Side-chain swaps in a minibinder for the molybdopterin synthase sulfur carrier subunit

The starting design was a 94-residue minibinder that laid its first two helices against strands and neighbouring loops of the molybdopterin synthase sulfur carrier subunit from Pseudomonadota. All structures and all changes in binding described here were computed, not measured.

Target sequence: MIKIRYFGSLKETLNTTEEQLDWQKGLTTDKLLQELRQRDATWAEALAEKNVFRLVVNQQVVYQPVAIKEGDEVAVLPPVTGG

Starting binder sequence: PPTPRQQQEAAESVVLIFLLAVDEGIEVMYELLRVVRNLVRHYLRRTKFVPRIMEIIEALESGKLSKRAIRKKVSKLVRRSERYFKRALKKANQ

Structure prediction before any mutation:
Amino acid sequence: MIKIRYFGSLKETLNTTEEQLDWQKGLTTDKLLQELRQRDATWAEALAEKNVFRLVVNQQVVYQPVAIKEGDEVAVLPPVTGG
Amino acid sequence: PPTPRQQQEAAESVVLIFLLAVDEGIEVMYELLRVVRNLVRHYLRRTKFVPRIMEIIEALESGKLSKRAIRKKVSKLVRRSERYFKRALKKANQ
């Protein structure tokens, strides 16, 4: 099992605050995003590659695909215009 | 050592996390505080922005400043970091 948390506007857009998913050997962040995008059009648009959202795996921001291990926590942070 | 672009991306991620903490509450900051510390350690510790980043962390943890006051500090950090990295990128291209 892995735990995924959504932050900011993503919670409302996806109507999800957090969830758990089964872990499979070979899971990576790009494969995880691909699976999430396939849920429906809302998920596909919110998590589209063109969007500048950030992924955090076990308290570290990732900028390239990385492996996800059994029991990992993943955070999805939206793009924020704060200034 | 990190490039100016990598440092700019790290600074943007720090700002994102601070704004999330302001908007959603200090519980969000506690969950993401370790992420901020990792970003500072790996990308920003050699920059002049560390004291300002630590000041904002202290303000969030103490709860003594209003959300508006903290947003002003974050906006100042954004403006100063943007100018800094523009100059550093120009210099690196020479």

On the binder's first helix, Glu9 rested against target Tyr63, while Glu12 and Ser13 met target Arg54 through a salt bridge and a hydrogen bond, respectively. Further along, binder Leu16, Ile17 and Leu20 covered a nonpolar stretch formed by target Leu77, Pro78 and Val80. Glu24, in the loop between the helices, paired with target Lys11.

On the second helix, binder Val28 and Leu32 lay against target Phe7, and Glu31 formed a salt bridge with target Arg5. Binder Arg34, Val35 and Asn38 gathered around target Gln59, with Val35 also reaching target Val56, and binder Leu39 sat on target Val61.

In the first step, V35W was predicted to bind worse than the starting design. Valine had fitted against target Val56 and Gln59, whereas the tryptophan variant could not be placed on the target with confidence. The large indole ring may have needed more room than this site offered, and the starting design remained the current lead.

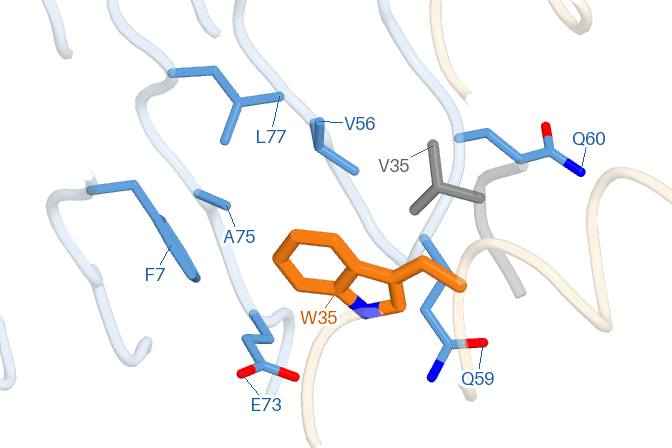
Binder swap V35W near target Phe7, Val56 and Gln59, with the old side chain in gray, the new one in orange and target residues in blue. Only one of the repeated predictions is pictured each time, with dashes for its possible hydrogen bonds; only those that persist from model to model count as bonds in the text.

The loop swap E24F was strongly disfavored by the calculation and was not kept. It removed the carboxylate that had paired with target Lys11, and no reliable binding arrangement emerged. Phenylalanine cannot form a salt bridge, so the result suggested that the charge pair helped anchor the loop, although the bulk of the ring may also have mattered.

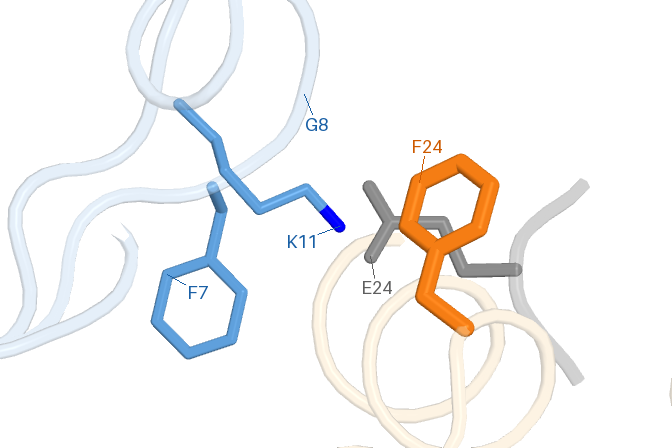
Binder swap E24F beside target Phe7, Gly8 and Lys11.

With E9H, on the first helix, predicted affinity was lower than for the starting design. Glutamate had lain against target Tyr63. Histidine can in principle stack on a tyrosine, but the placement of this variant was too uncertain to show what it did. Glu9 was retained.

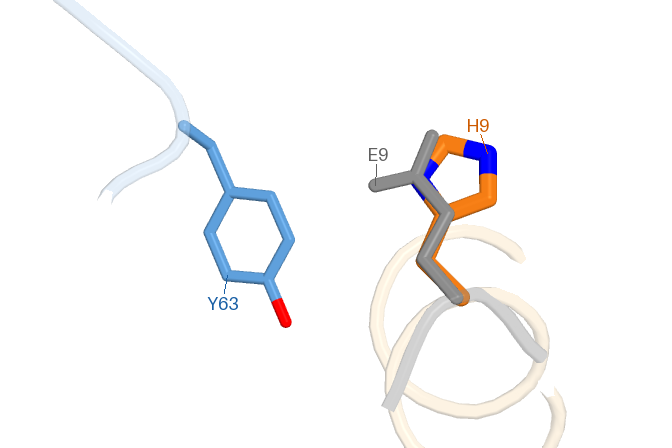
Binder swap E9H beside target Tyr63, with the variant laid onto the earlier design's pose.

The next step, L16Q, came out far ahead in the prediction. Leucine had made nonpolar contacts with target Leu77 and Val80. Glutamine stayed against Val80 and formed a hydrogen bond to the backbone of target Pro78. Loops often leave backbone carbonyls available even among nonpolar side chains, and an amide probably suited this one because it could supply a partner that leucine could not. The L16Q variant became the current lead.

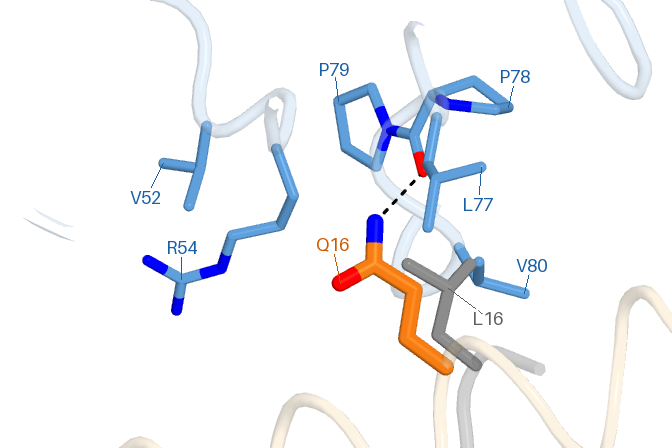
Binder swap L16Q among target Arg54, Leu77, Pro78 and Val80.

Adding A10L made predicted binding much weaker. Alanine on the first helix had only grazed target Tyr63. Leucine pressed against that ring, but binder Tyr43 lost its own contact with it. The larger side chain may have displaced a more useful partner, so that a new contact came at a net cost. The swap was dropped.

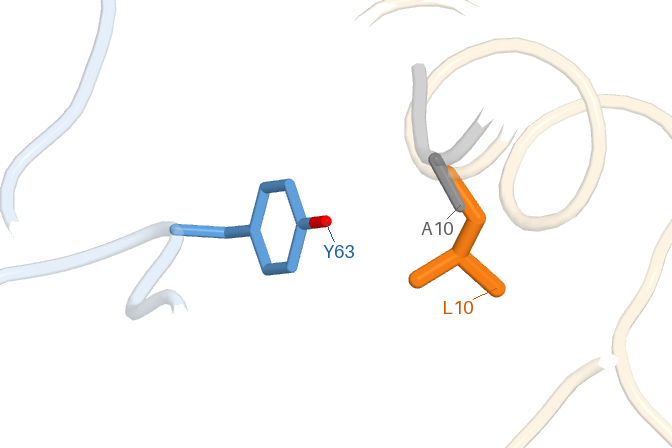
Binder swap A10L beside target Tyr63.

On the second helix, E31T left predicted affinity essentially unchanged. The salt bridge to target Arg5 disappeared, and the shorter threonine scarcely reached the arginine. This implied that the ion pair contributed little overall, as often happens when water competes well for both charges. The current lead kept Glu31.

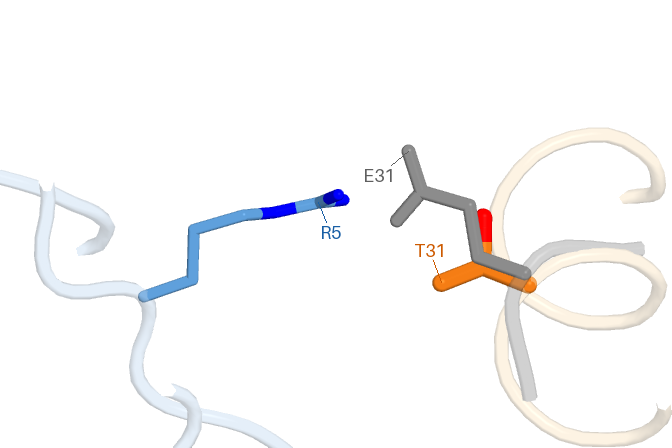
Binder swap E31T beside target Arg5.

The V35I variant was predicted to bind worse than the current lead. Isoleucine touched target Val56 and Gln59 just as valine had, and binder Gln16 even gained a hydrogen bond to target Arg54, so the contacts did not explain the loss. Together with the tryptophan result, it suggested a snug site with little room for even one more carbon. Valine stayed.

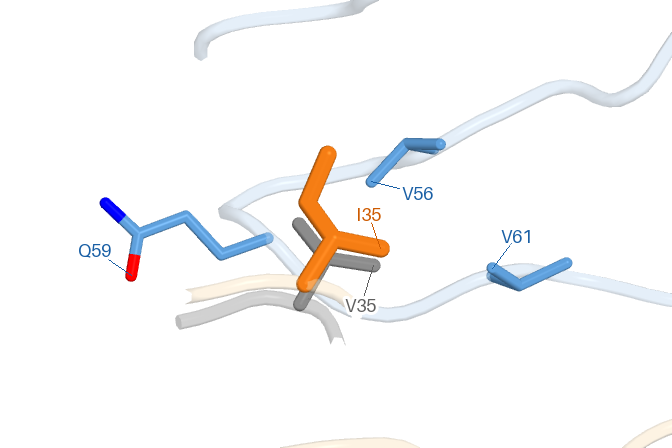
Binder swap V35I among target Val56, Gln59 and Val61.

One helical turn along, L39F came out far behind in the prediction. In the current lead, leucine lay against target Val61 and Tyr63, but with phenylalanine the calculation found no dependable placement for the binder. Both residues are hydrophobic, so the size and rigid shape of the ring were the likelier problem. Leu39 was kept.

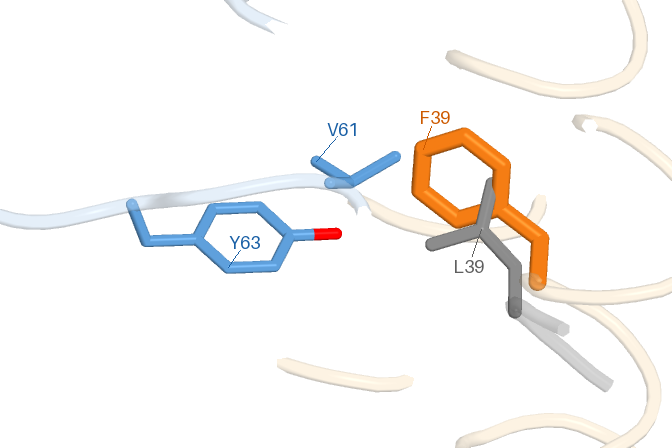
Binder swap L39F beside target Val61 and Tyr63.

Predicted affinity was much lower with N38S. Asparagine had formed a hydrogen bond to the backbone of target Gln59, whereas serine only brushed target Gln59 and Gln60. Although serine can also donate a hydrogen bond, it was probably too short to span the gap from the helix to this loop. The swap was not carried forward.

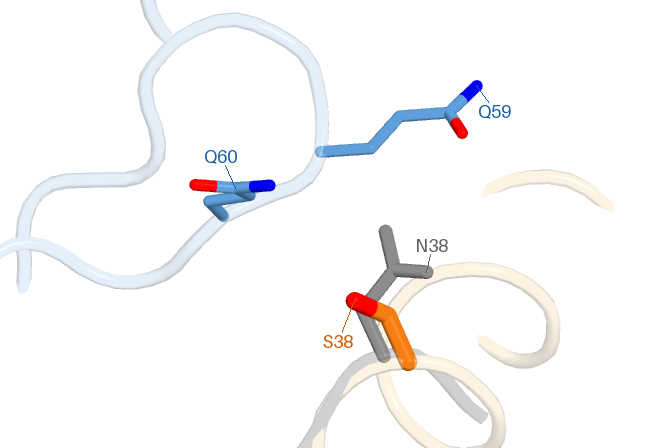
Binder swap N38S beside target Gln59 and Gln60.

Back on the first helix, S13M was disfavored by the calculation. In the current lead, the serine hydroxyl was hydrogen-bonded to target Tyr63, and methionine instead lay against target Arg54 and Val61. Contacts shifted further away as well: binder Leu20 exchanged target Leu77 for Phe7, binder Val28 reached target Arg5, and binder Glu31 traded its Arg5 salt bridge for a hydrogen bond to target Gln59. The longer side chain may have both removed a useful polar contact and nudged the binder out of position. Ser13 remained.

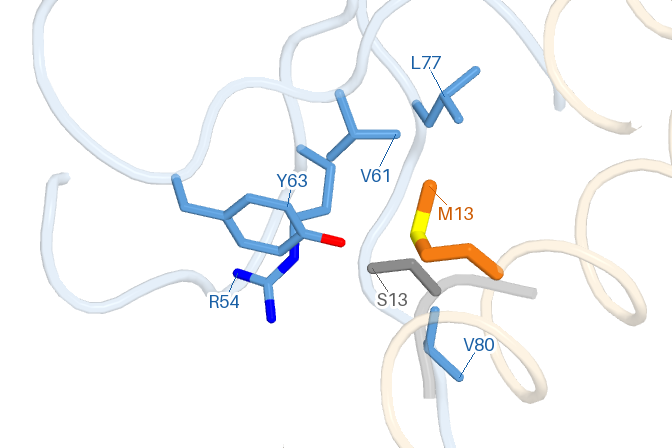
Binder swap S13M among target Arg54, Val61 and Tyr63.

The swap E9I gave weaker predicted binding and was set aside. Isoleucine preserved the contact with target Tyr63 and also touched target Arg54, but binder Ser13 lost its hydrogen bond to Tyr63. A branched, nonpolar residue may have accommodated the tyrosine less well than the flexible glutamate did.

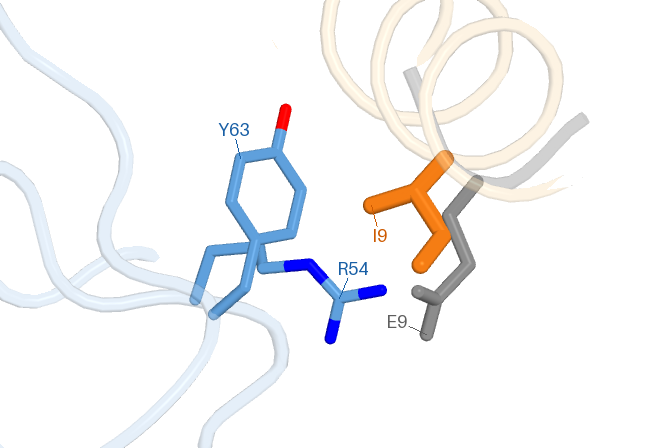
Binder swap E9I beside target Arg54 and Tyr63.

In the following step, E31F was predicted to bind better. Giving up the salt bridge to target Arg5, the new ring settled against Phe7 and Ala75 on the target's strands, while binder Glu27 took over the pairing with Arg5. Threonine had already suggested that the charge at position 31 was dispensable, so the gain plausibly came from covering nonpolar surface, perhaps helped by the replacement ion pair. The current lead now carried L16Q and E31F.

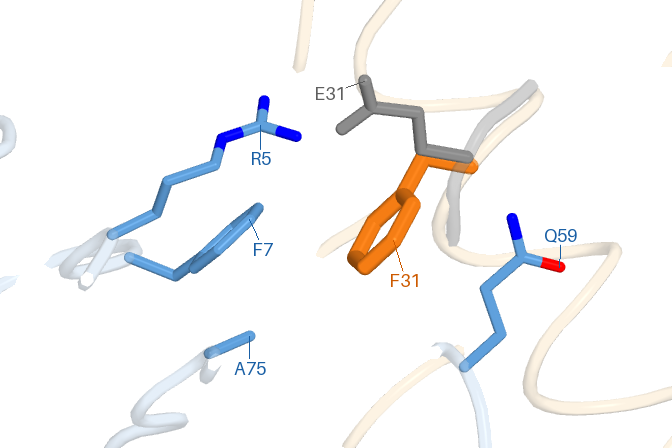
Binder swap E31F among target Arg5, Phe7, Gln59 and Ala75.

L19F came out about level with this lead in the prediction. Leucine on the first helix had touched target Val80, and phenylalanine made no consistent contact with the target. The original contact therefore appeared to be peripheral, and the current lead went on with Leu19.

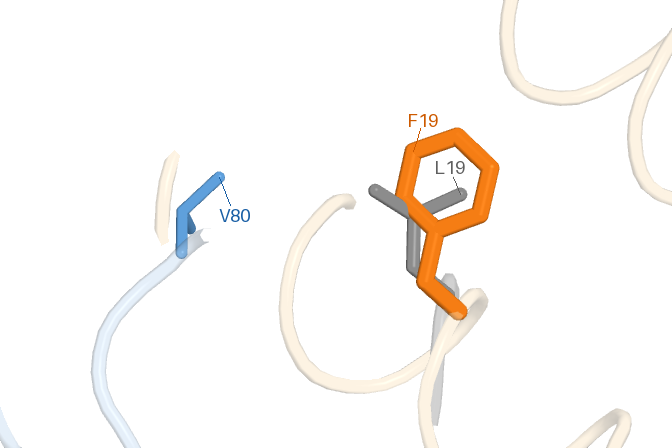
Binder swap L19F beside target Val80.

At the adjacent position, L20S was predicted to bind far worse. Leucine had covered target Leu77 and Pro78, and the serine variant had no well-defined position on the target. A small hydroxyl side chain would leave that nonpolar patch largely uncovered, which suggested that Leu20 was a hydrophobic anchor. It was retained.

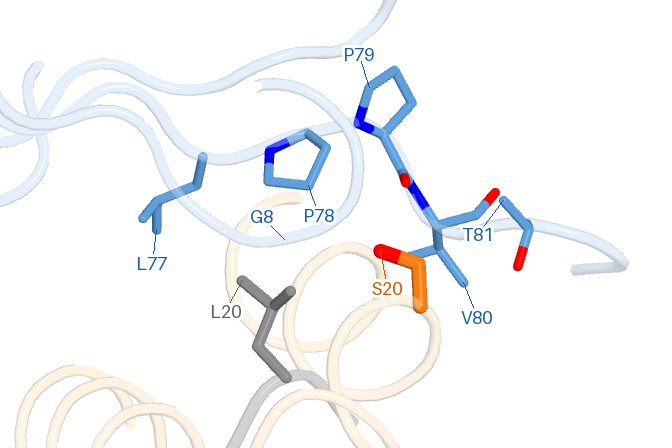
Binder swap L20S near target Leu77, Pro78 and Val80, with the variant laid onto the earlier design's pose.

The calculation strongly disfavored Q16F. Phenylalanine lay against target Pro78 and Val80 but could not reproduce the glutamine's hydrogen bond to the Pro78 backbone. Elsewhere, binder Glu27 lost its salt bridge to target Arg5 and binder Leu39 left target Tyr63, while binder Ser13 gained a hydrogen bond to target Arg54 and binder Asn38 a contact with target Gln60. With leucine and phenylalanine both far behind glutamine, this site appeared to reward hydrogen bonding over nonpolar bulk. Gln16 stayed.

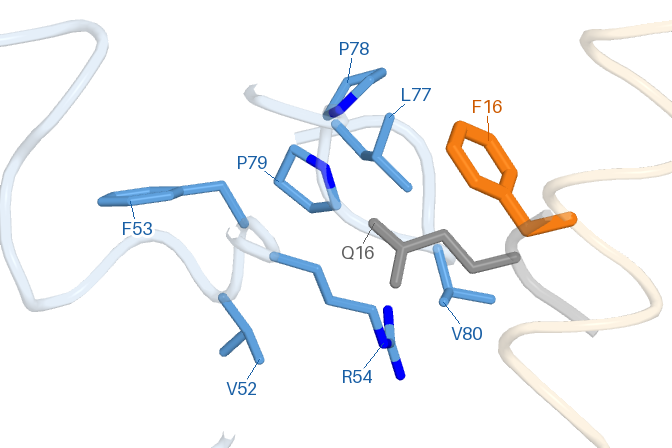
Binder swap Q16F among target Phe53, Arg54, Pro78 and Val80.

E9H, this time made in the lead carrying L16Q and E31F, again lowered predicted affinity. Like glutamate in this background, histidine rested on target Tyr63 and made a backbone hydrogen bond with it. The differences lay elsewhere: binder Ser13 and Gln16 gained hydrogen bonds to target Arg54, but Gln16 lost its bond to the target Pro78 backbone, binder Glu27 parted from target Arg5, and binder Leu39 from target Tyr63. The penalty may thus have been indirect. Histidine and isoleucine also both removed a negative charge near target Arg54, another possible reason that glutamate fared best. The swap was discarded.

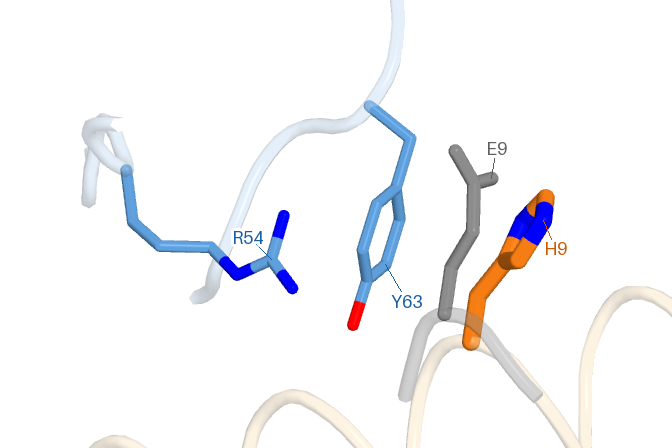
Binder swap E9H beside target Arg54 and Tyr63.

With V28G, on the second helix, predicted binding was much stronger. Valine had sat against target Phe7, while glycine made only glancing contact with target Arg5 and Phe7. Across the interface, binder Glu12 and Gln16 came to rest on target Phe53, and Gln16 moved its hydrogen bond from the backbone of target Pro78 to that of Val80. The backbone hydrogen bond between binder Glu9 and target Tyr63 was lost, as was the salt bridge from binder Glu27 to target Arg5. Glycine usually destabilizes a helix, but here removing the side chain may have let the binder settle into a better overall fit. The swap was kept.

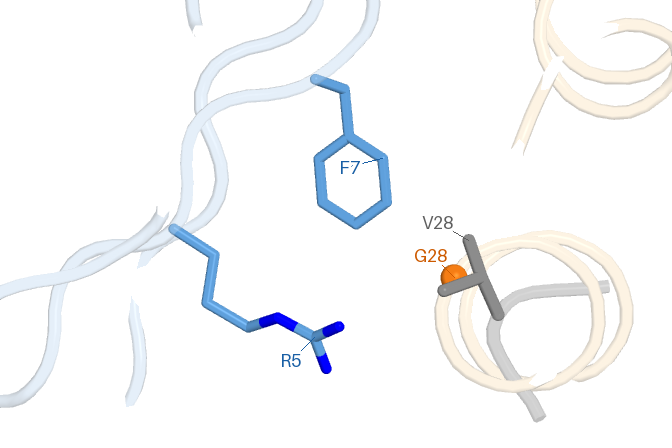
Binder swap V28G beside target Arg5 and Phe7.

The best design overall combined L16Q, V28G and E31F. It was predicted to bind far better than the starting design, and its interface was modelled with confidence.

Final binder sequence: PPTPRQQQEAAESVVQIFLLAVDEGIEGMYFLLRVVRNLVRHYLRRTKFVPRIMEIIEALESGKLSKRAIRKKVSKLVRRSERYFKRALKKANQ

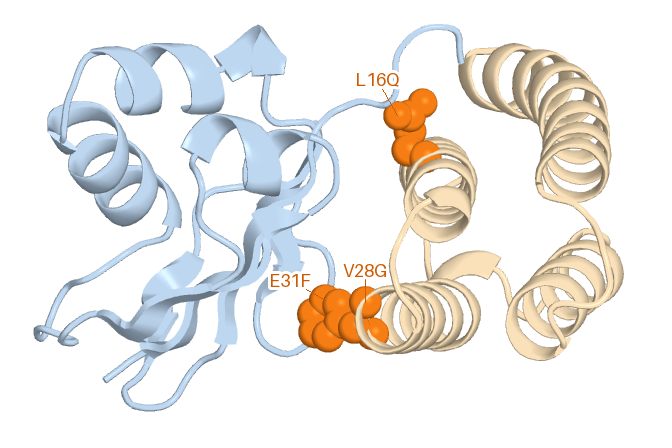
The whole final complex, with the target in pale blue, the binder in pale orange and the side chains that differ from the start as orange spheres.

Taken together, the predictions favored a binder that covered the target's nonpolar patches and offered polar partners to its loop backbones. On the first helix, this meant a hydrophobic leucine at position 20 over target Leu77 and Pro78, and a glutamine at position 16 to reach the backbone around target Pro78 and Val80. In the connecting loop, an acidic residue at position 24 was favored opposite target Lys11. On the second helix, the preferred residues were glycine at 28 and an aromatic ring at 31 near target Phe7, a compact valine at 35, asparagine at 38 for the backbone of target Gln59, and leucine at 39 against target Val61. Around target Tyr63, binder Glu9, Ala10 and Ser13 came out ahead of every replacement tried.

The predictions disfavored added bulk at binder positions 10, 13, 35 and 39, nonpolar residues at 16 and 24, replacement of the glutamate at 9, and shortening to serine at 20 or 38. A salt bridge to target Arg5 and the contact made by binder Leu19 appeared dispensable. Extra contact alone was a poor guide, since several larger side chains touched more of the target while lowering predicted affinity.